# Shaping an antibody against a glutaredoxin-like protein

The surface this antibody covers on its target, a glutaredoxin-like protein from Pleosporales, consists mostly of loops, with some helix and strand. It mixes acidic, basic and hydrophobic side chains.

Target sequence: MFRATSRLLECQVTFFTRSTCGLCDTAKAVVQNVNKTRPLQYQEINVMEPGQEKWKEVYEFDTPVVHIDKASASETTTSSLKLMHRFKEEEVTKLMDEAERS

Starting antibody Fv: VH: EVQLVQSGAEVKKPGSSVKVSCKASGGTSSIHAFSWVRQAPGQGLEWMGGIIRLFDTTNYAQKFQGRVTITADESTSTAYMELSSLRSEDTAVYYCARTSLDRFLIVSWGQGTLVTVSS VL: NFMLTQPHSVSESPGKTVTISCTRSSGSIEDNDVYWYQQRPGSAPTTVIYRYDQRPSGVPDRFSGSIDSSSNSASLTISGLKTEDEADYYCQSSDSSTGDVVFGGGTKLTVL

Computed backbone of the complex, before any changes:
Amino acid sequence: MFRATSRLLECQVTFFTRSTCGLCDTAKAVVQNVNKTRPLQYQEINVMEPGQEKWKEVYEFDTPVVHIDKASASETTTSSLKLMHRFKEEEVTKLMDEAERS
Amino acid sequence: EVQLVQSGAEVKKPGSSVKVSCKASGGTSSIHAFSWVRQAPGQGLEWMGGIIRLFDTTNYAQKFQGRVTITADESTSTAYMELSSLRSEDTAVYYCARTSLDRFLIVSWGQGTLVTVSS
Amino acid sequence: NFMLTQPHSVSESPGKTVTISCTRSSGSIEDNDVYWYQQRPGSAPTTVIYRYDQRPSGVPDRFSGSIDSSSNSASLTISGLKTEDEADYYCQSSDSSTGDVVFGGGTKLTVL
Repeated sequence: MFRATSRLLECQVTFFTRSTCGLCDTAKAVVQNVNKTRPLQYQEINVMEPGQEKWKEVYEFDTPVVHIDKASASETTTSSLKLMHRFKEEEVTKLMDEAERS
Repeated sequence: EVQLVQSGAEVKKPGSSVKVSCKASGGTSSIHAFSWVRQAPGQGLEWMGGIIRLFDTTNYAQKFQGRVTITADESTSTAYMELSSLRSEDTAVYYCARTSLDRFLIVSWGQGTLVTVSS
Repeated sequence: NFMLTQPHSVSESPGKTVTISCTRSSGSIEDNDVYWYQQRPGSAPTTVIYRYDQRPSGVPDRFSGSIDSSSNSASLTISGLKTEDEADYYCQSSDSSTGDVVFGGGTKLTVL
């Protein structure tokens, strides 16, 4: 099946992590695997880094978190579609489909 | 670092209600998720319910459905738990807890509030 | 709903190792993270293990957690026992279908 690969259709995916995060490597690999077959715009935020206090306040104890936003979104917010902690490739692609419809 | 300070001990009669407060202070400015856990004398821990302010959701343990109301005031960083139609078996220490957004990790515990229900 | 079953009590001598089990009655232990809390007499609980095997800052590395999928159980292991480890220990997990938080019945650890 031909997949839509234009930059106009690529969801924005923001991966929230921190340096002491036992689940983060596994969750990051899930997003990377999705990206191999369905291109996405990947961004990574370490919530513990200076300048990320807004995200630390929300996600310090919840990483990994992934936000999925439609391609045209100007920013990611706490209202974005999201998955937390443990998730599978199918869950990521389902939210990417949902983001594209909205 | 974040401290949860609960309201003081209460003595209540059967059939009445109690409302326990839990104020977060120190550390970060916003607390987005609270749970309430009680412990009857000599007994184990029992989850009552929790609130996730970020997602505007409240969940109650089935045992307490209809008797418990959990709320939070984000501007004061204070959570509340109200338990109605009190019975003698509701005598317990009531703990508030700050949790992760999925409510399963308890990050910090309040000092506990003893509620005694006696005639 | 499901239950988490712990032994009622365990005891062991200082310097030795103890393991406290936590068996889930239904649903998979692998699908629902396990947390462990320590409660000393007269005190509020504190977290000693989260998400199966992670230690919060300040918890000594002699505390460790593990799971055994074949028995559908989690374990808290405390090595090099000290008298201050004498406490009640609770495991906790979740019911993924309802979002309920469930505690085990608790285990009293005596250090003799």

The prefixes H: and L: mark the antibody's heavy and light chains, and unprefixed residues belong to the target. Numbering is sequential along each chain and follows no antibody scheme. Every structure and every effect on binding described here comes from computation rather than experiment.

## Trial 1: H:p.Leu54Trp/L:p.Tyr52Ser

Problem: What follows from enlarging a leucine in CDR-H2 while shrinking a tyrosine in CDR-L2?

Solution: The calculation disfavors the pair, so the starting design remains the running best. Originally H:Leu54 rests against Thr78 and L:Tyr52 against Arg86. The variant cannot be placed reliably on the target, leaving its contacts unknown and the blame unassigned.

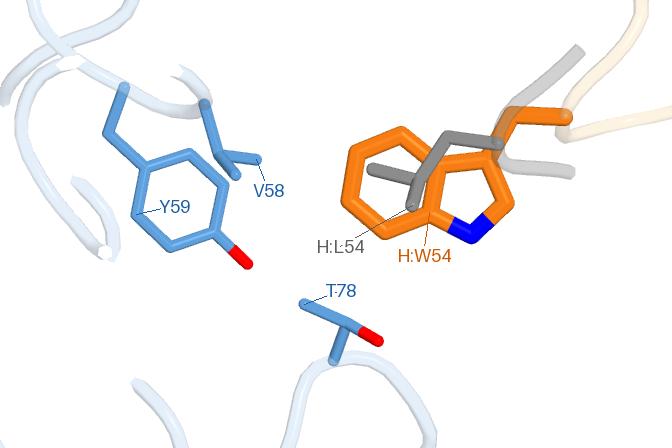
H:p.Leu54Trp, with the old side chain gray, the new one orange, and target residues Val58, Tyr59 and Thr78 blue. These views use one predicted model apiece and draw its polar contacts as dashes; the text follows the consensus of the predictions, so the two can differ.

## Trial 2: L:p.Glu30Gly

Problem: Does removing an acidic side chain from CDR-L1 matter?

Solution: Predicted binding hardly moves, and the substitution is dropped. Neither residue keeps a steady contact with the target, which probably explains the indifference.

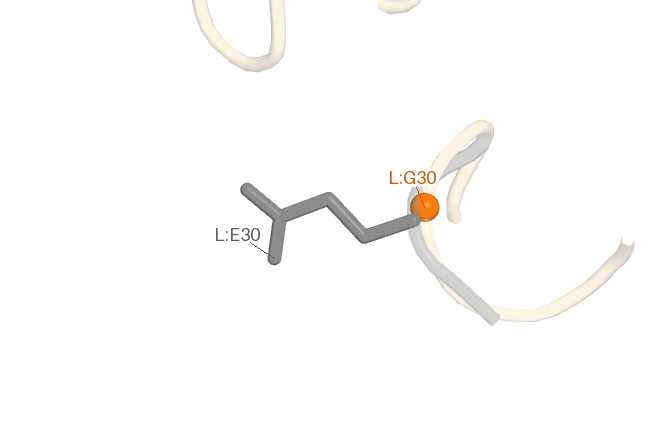
L:p.Glu30Gly, with the old binder overlaid on the new pose and no target residue near enough to draw.

## Trial 3: H:p.Ser100Ala/H:p.Asp102Glu

Problem: How does CDR-H3 respond to losing a hydroxyl and lengthening an acid?

Solution: The calculation has no clear preference, and the running best stands. H:Ser100 grazes Phe61 and Asp62, while alanine grazes only Asp62. H:Glu102 retains the hydrogen bond and packing with His85 and avoids aspartate's close approach to the like-charged Asp62. That relief brings no net gain, even with new contacts elsewhere to Val58 and Thr63.

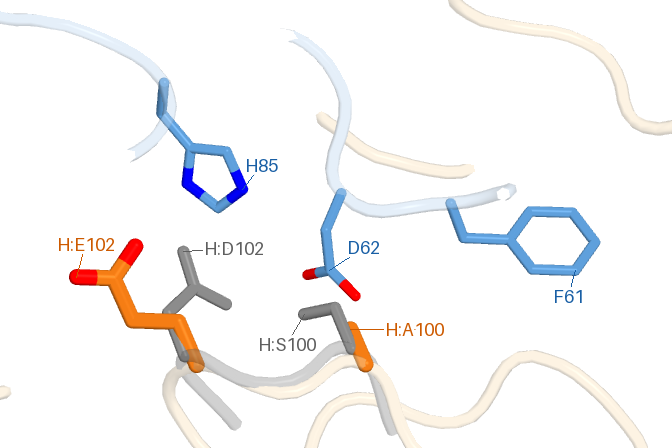
H:p.Ser100Ala/H:p.Asp102Glu beside Phe61, Asp62 and His85.

## Trial 4: H:p.Val107Met

Problem: What happens when a branched CDR-H3 valine becomes a longer, flexible methionine?

Solution: This is predicted to diminish binding, so valine stays. H:Val107 sits against the ring of Phe61. The variant has no dependable pose, so poor room for the longer side chain is only a possible explanation.

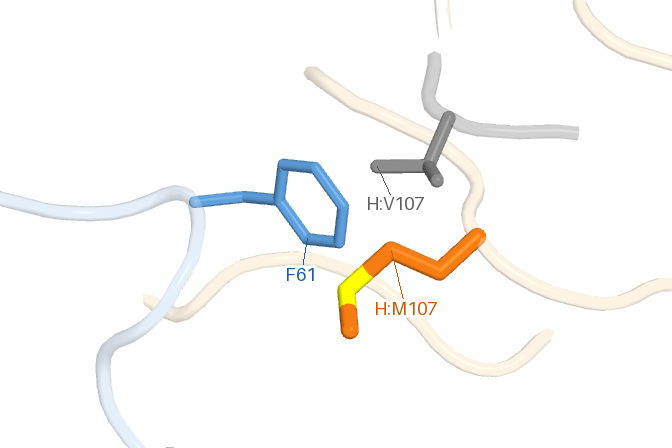
H:p.Val107Met beside Phe61.

## Trial 5: H:p.Ser100Val/H:p.Leu101His

Problem: What if one CDR-H3 position turns hydrophobic while its neighbor turns polar?

Solution: The pair is favored by the calculation and becomes the running best. Where serine only brushed the surface, H:Val100 packs against Phe61, Asp62 and His85. H:His101 keeps leucine's contacts with Asp62 and Met84, trades Tyr59 for Val58, and adds a side-chain hydrogen bond to Asp62 alongside the one from its backbone.

Elsewhere, H:Thr28 and H:Arg98 gain hydrogen bonds with Glu57, and L:Tyr50 with Arg18. Fuller packing and a partner for the target's acid plausibly both help, but their shares cannot be separated.

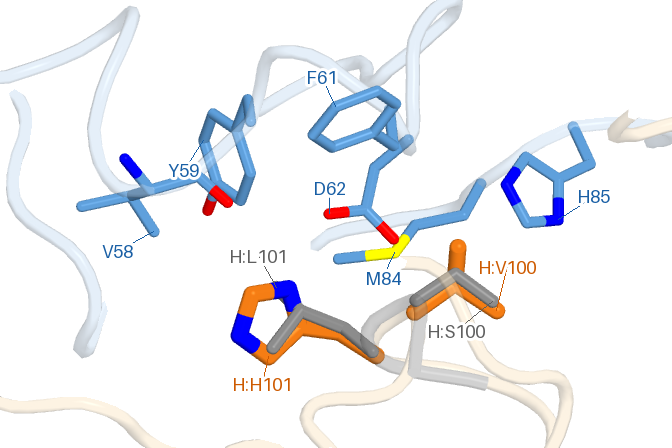
H:p.Ser100Val/H:p.Leu101His among Val58, Tyr59, Phe61, Asp62, Met84 and His85.

## Trial 6: H:p.Leu54Trp/H:p.Val100Leu

Problem: What does extra hydrophobic bulk in CDR-H2 and CDR-H3 do?

Solution: It leaves predicted binding about level, and neither substitution is kept. H:Trp54 turns glancing contacts with Tyr59, Thr78 and Lys82 into packing and reaches Met84, but H:Phe55 loses its packing on Lys82, perhaps cancelling the benefit. H:Leu100 meets the same residues as valine.

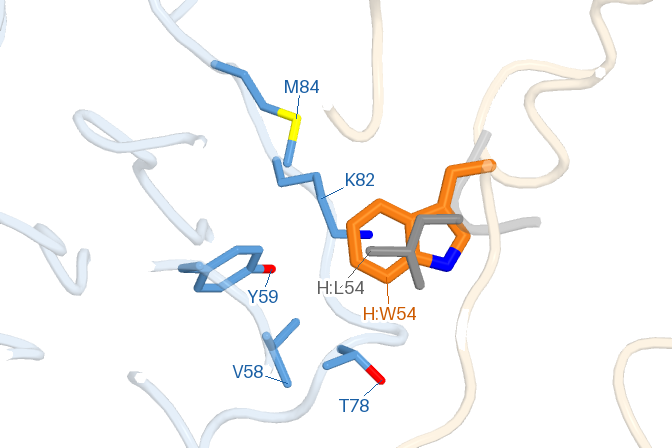
H:p.Leu54Trp with Val58, Tyr59, Thr78, Lys82 and Met84.

## Trial 7: H:p.Asp102Leu/L:p.Thr98Ser

Problem: How does the design fare with leucine replacing the CDR-H3 acid and a methyl removed from CDR-L3?

Solution: Binding is predicted to diminish sharply, and the pair is discarded. H:Leu102 still lies against Met84 and His85 but cannot make aspartate's hydrogen bond to His85. H:Val100 loses its His85 packing, and H:His101 loses its side-chain bond to Asp62 while gaining Tyr59. Light-chain position 98 has no steady contact either way, so disturbance of CDR-H3 by leucine is the likelier, though unproven, cause.

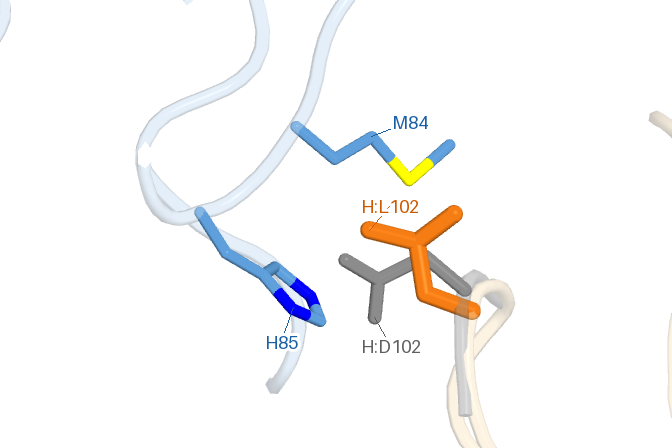
H:p.Asp102Leu beside Met84 and His85.

## Trial 8: H:p.Val107Thr/L:p.Asp33Pro

Problem: What comes of putting a hydroxyl into CDR-H3 and a proline into CDR-L1?

Solution: The calculation strongly disfavors this combination, leaving the running best unchanged. Beforehand, H:Val107 touches Phe61 and L:Asp33 forms a salt bridge with Arg86. No trustworthy pose emerges afterward. Proline cannot supply the charge and threonine may suit an aromatic ring less well, so either could contribute.

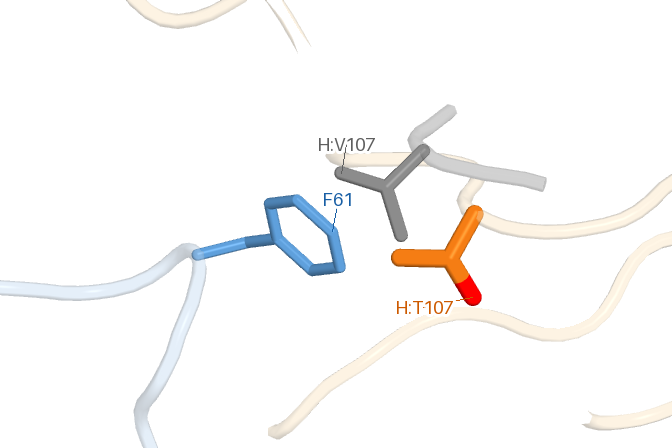
H:p.Val107Thr next to Phe61.

## Trial 9: H:p.His32Tyr

Problem: Does a larger aromatic side chain in CDR-H1 make a difference?

Solution: Tyrosine is predicted to boost binding and joins the running best. Histidine lightly touches Val58, whereas tyrosine skims both Val58 and Thr78. Meanwhile H:Val100 loses its packing on His85. These contacts do not explain the gain.

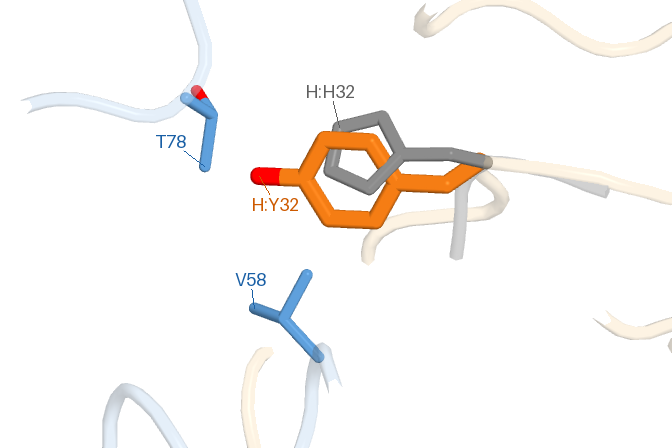
H:p.His32Tyr near Val58 and Thr78.

## Trial 10: H:p.Gly27His

Problem: What is the effect of giving a CDR-H1 glycine a side chain?

Solution: Computed binding is much the same, so glycine remains. H:His27 settles against Glu57, which glycine only grazed, but L:Arg51 stops packing on His85. The changes may offset each other.

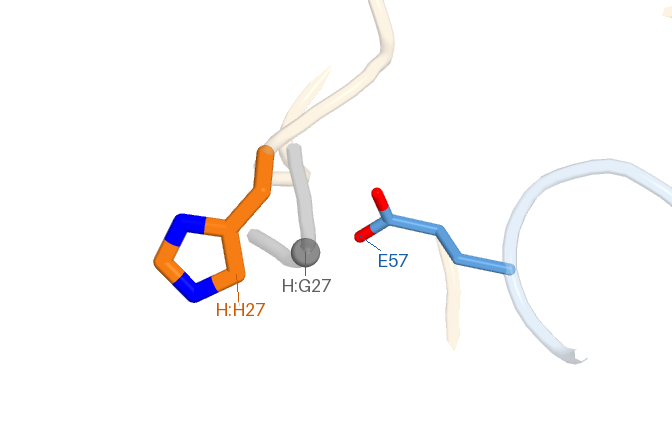
H:p.Gly27His near Glu57, with the old binder overlaid on the new pose.

## Trial 11: H:p.Arg103Gly/L:p.Gln54Glu

Problem: What if CDR-H3 loses a positive charge and CDR-L2 gains a negative one?

Solution: The pair is heavily disfavored by the calculation and is set aside. Heavy-chain position 103 has no steady contact before or after, and light-chain position 54 merely shifts a faint touch from Thr20 to Gly22. However, hydrogen bonds vanish from H:Arg98 to the Glu57 backbone and from L:Tyr50 to Arg18, although H:Asp102 no longer crowds Asp62. The cost may be indirect, through a looser loop or altered charge balance.

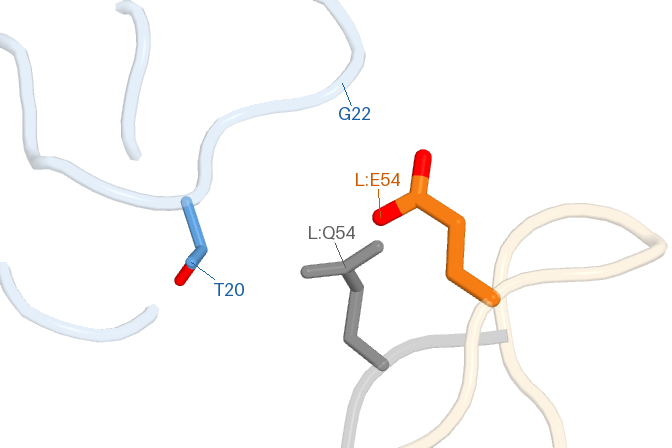
L:p.Gln54Glu near Thr20 and Gly22.

## Trial 12: H:p.Asp102Asn

Problem: How does a neutral amide compare with the similarly sized CDR-H3 acid?

Solution: The calculation rates them about equally, and aspartate stays. Asparagine keeps the hydrogen bond and packing with His85 and removes the like charge near Asp62, but gives up packing on Met84. H:Val2 gains contact with Glu57. Neutralizing this position is apparently insufficient by itself.

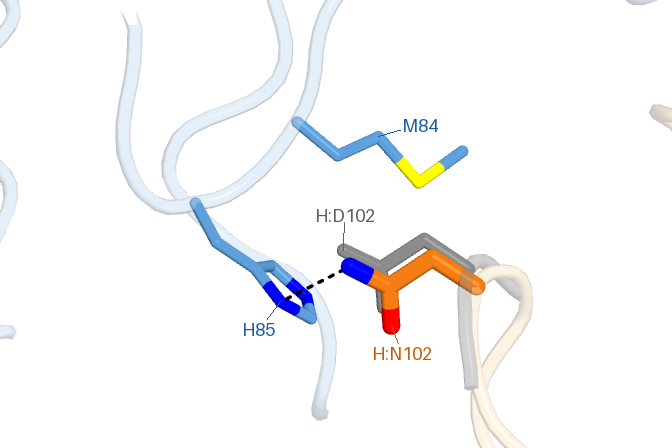
H:p.Asp102Asn with Met84 and His85.

## Trial 13: H:p.Thr58Leu/H:p.Asp102Val

Problem: What results from leucine in CDR-H2 together with valine in place of that acid?

Solution: A boost in binding is predicted, making this the running best. H:Val102 packs against Met84 and His85 with no charge to repel Asp62. Aspartate's hydrogen bond to His85 goes, as does that from L:Arg51 to the Phe61 backbone. Compact valine may fit where the longer leucine of trial 7 did not. Heavy-chain position 58 has no steady contact in either form, but its contribution cannot be excluded.

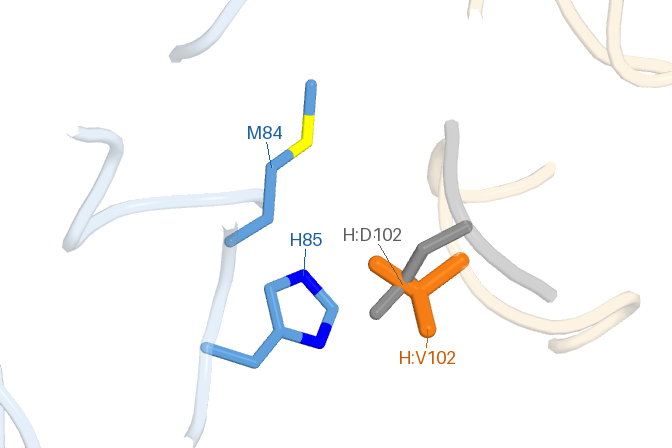
H:p.Asp102Val next to Met84 and His85.

## Trial 14: H:p.Val100Asn/L:p.Arg51Met

Problem: What happens when CDR-H3 gains an amide and a CDR-L2 arginine turns hydrophobic?

Solution: These substitutions are predicted to diminish binding greatly, and neither is retained. H:Asn100 keeps packing on Phe61 and Asp62 and bonds to the Phe61 backbone, but loses His85. L:Met51 lies against Leu23 and His85 without arginine's hydrogen bonds to His85 and the Thr63 backbone. Either loss could be responsible.

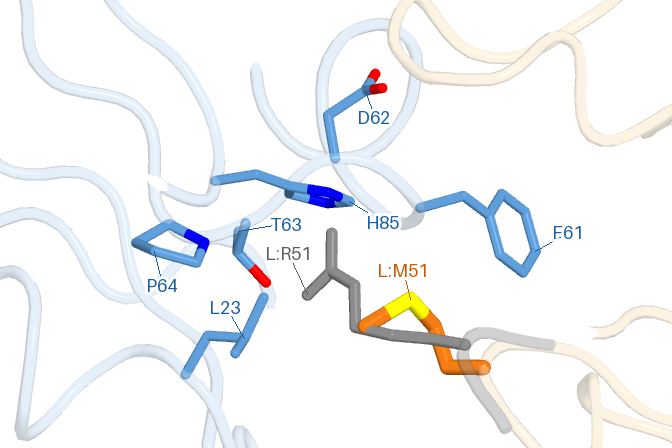
L:p.Arg51Met among Leu23, Phe61, Asp62, Thr63, Pro64 and His85.

## Trial 15: H:p.His101Ile/L:p.Asp33Glu

Problem: How do an isoleucine in CDR-H3 and a longer acid in CDR-L1 fare together?

Solution: They are strongly disfavored by the calculation, so the running best holds. H:His101 had packed on Tyr59, Asp62 and Met84 and bonded to the Val58 backbone, while L:Asp33 paired with Arg86. The variant's placement is too uncertain to read. Isoleucine's side chain cannot hydrogen-bond and glutamate might misalign the salt bridge, but both explanations are conjecture.

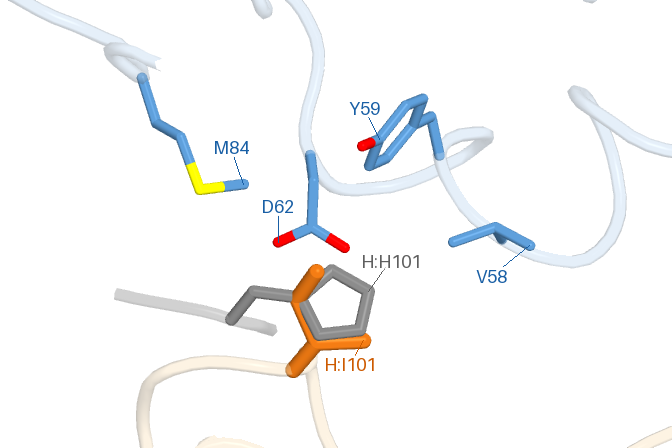
H:p.His101Ile with Val58, Tyr59, Asp62 and Met84.

## The overall best design

The design from trial 13 is the overall best, strongly favored over the start by the calculation, and its interface is modelled with confidence. It carries H:p.His32Tyr/H:p.Thr58Leu/H:p.Ser100Val/H:p.Leu101His/H:p.Asp102Val.

Final sequence: VH: EVQLVQSGAEVKKPGSSVKVSCKASGGTSSIYAFSWVRQAPGQGLEWMGGIIRLFDTLNYAQKFQGRVTITADESTSTAYMELSSLRSEDTAVYYCARTVHVRFLIVSWGQGTLVTVSS VL: NFMLTQPHSVSESPGKTVTISCTRSSGSIEDNDVYWYQQRPGSAPTTVIYRYDQRPSGVPDRFSGSIDSSSNSASLTISGLKTEDEADYYCQSSDSSTGDVVFGGGTKLTVL

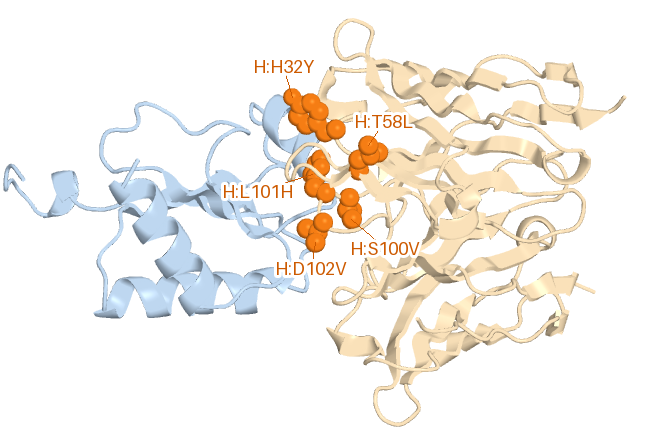
The final complex, with the target pale blue, the binder pale orange, and side chains that differ from the start as orange spheres.

## What this target wants

The predictions favor a CDR-H3 fitted closely to Phe61, Asp62, Met84 and His85. That means hydrophobic H:Val100, where leucine also seems tolerated, hydrogen-bonding H:His101, and compact, uncharged H:Val102 and H:Val107. In CDR-H1, H:Tyr32 is preferred to histidine for unclear reasons.

Around this center, the favored design keeps H:Phe55 against Lys82 and Met84. It also keeps polar links from L:Asp33 to Arg86, L:Arg51 to Thr63 and His85, L:Tyr50 to Arg18, and H:Arg98 to Glu57.

The predictions argue directly against H:Met107. From paired substitutions only, they also caution against H:Leu102 and H:Asn100, and against replacing H:His101, H:Arg103, L:Asp33, L:Arg51, L:Tyr52 or L:Gln54. Extra packing from H:His27 or H:Trp54 brings no predicted advantage in the combinations tried.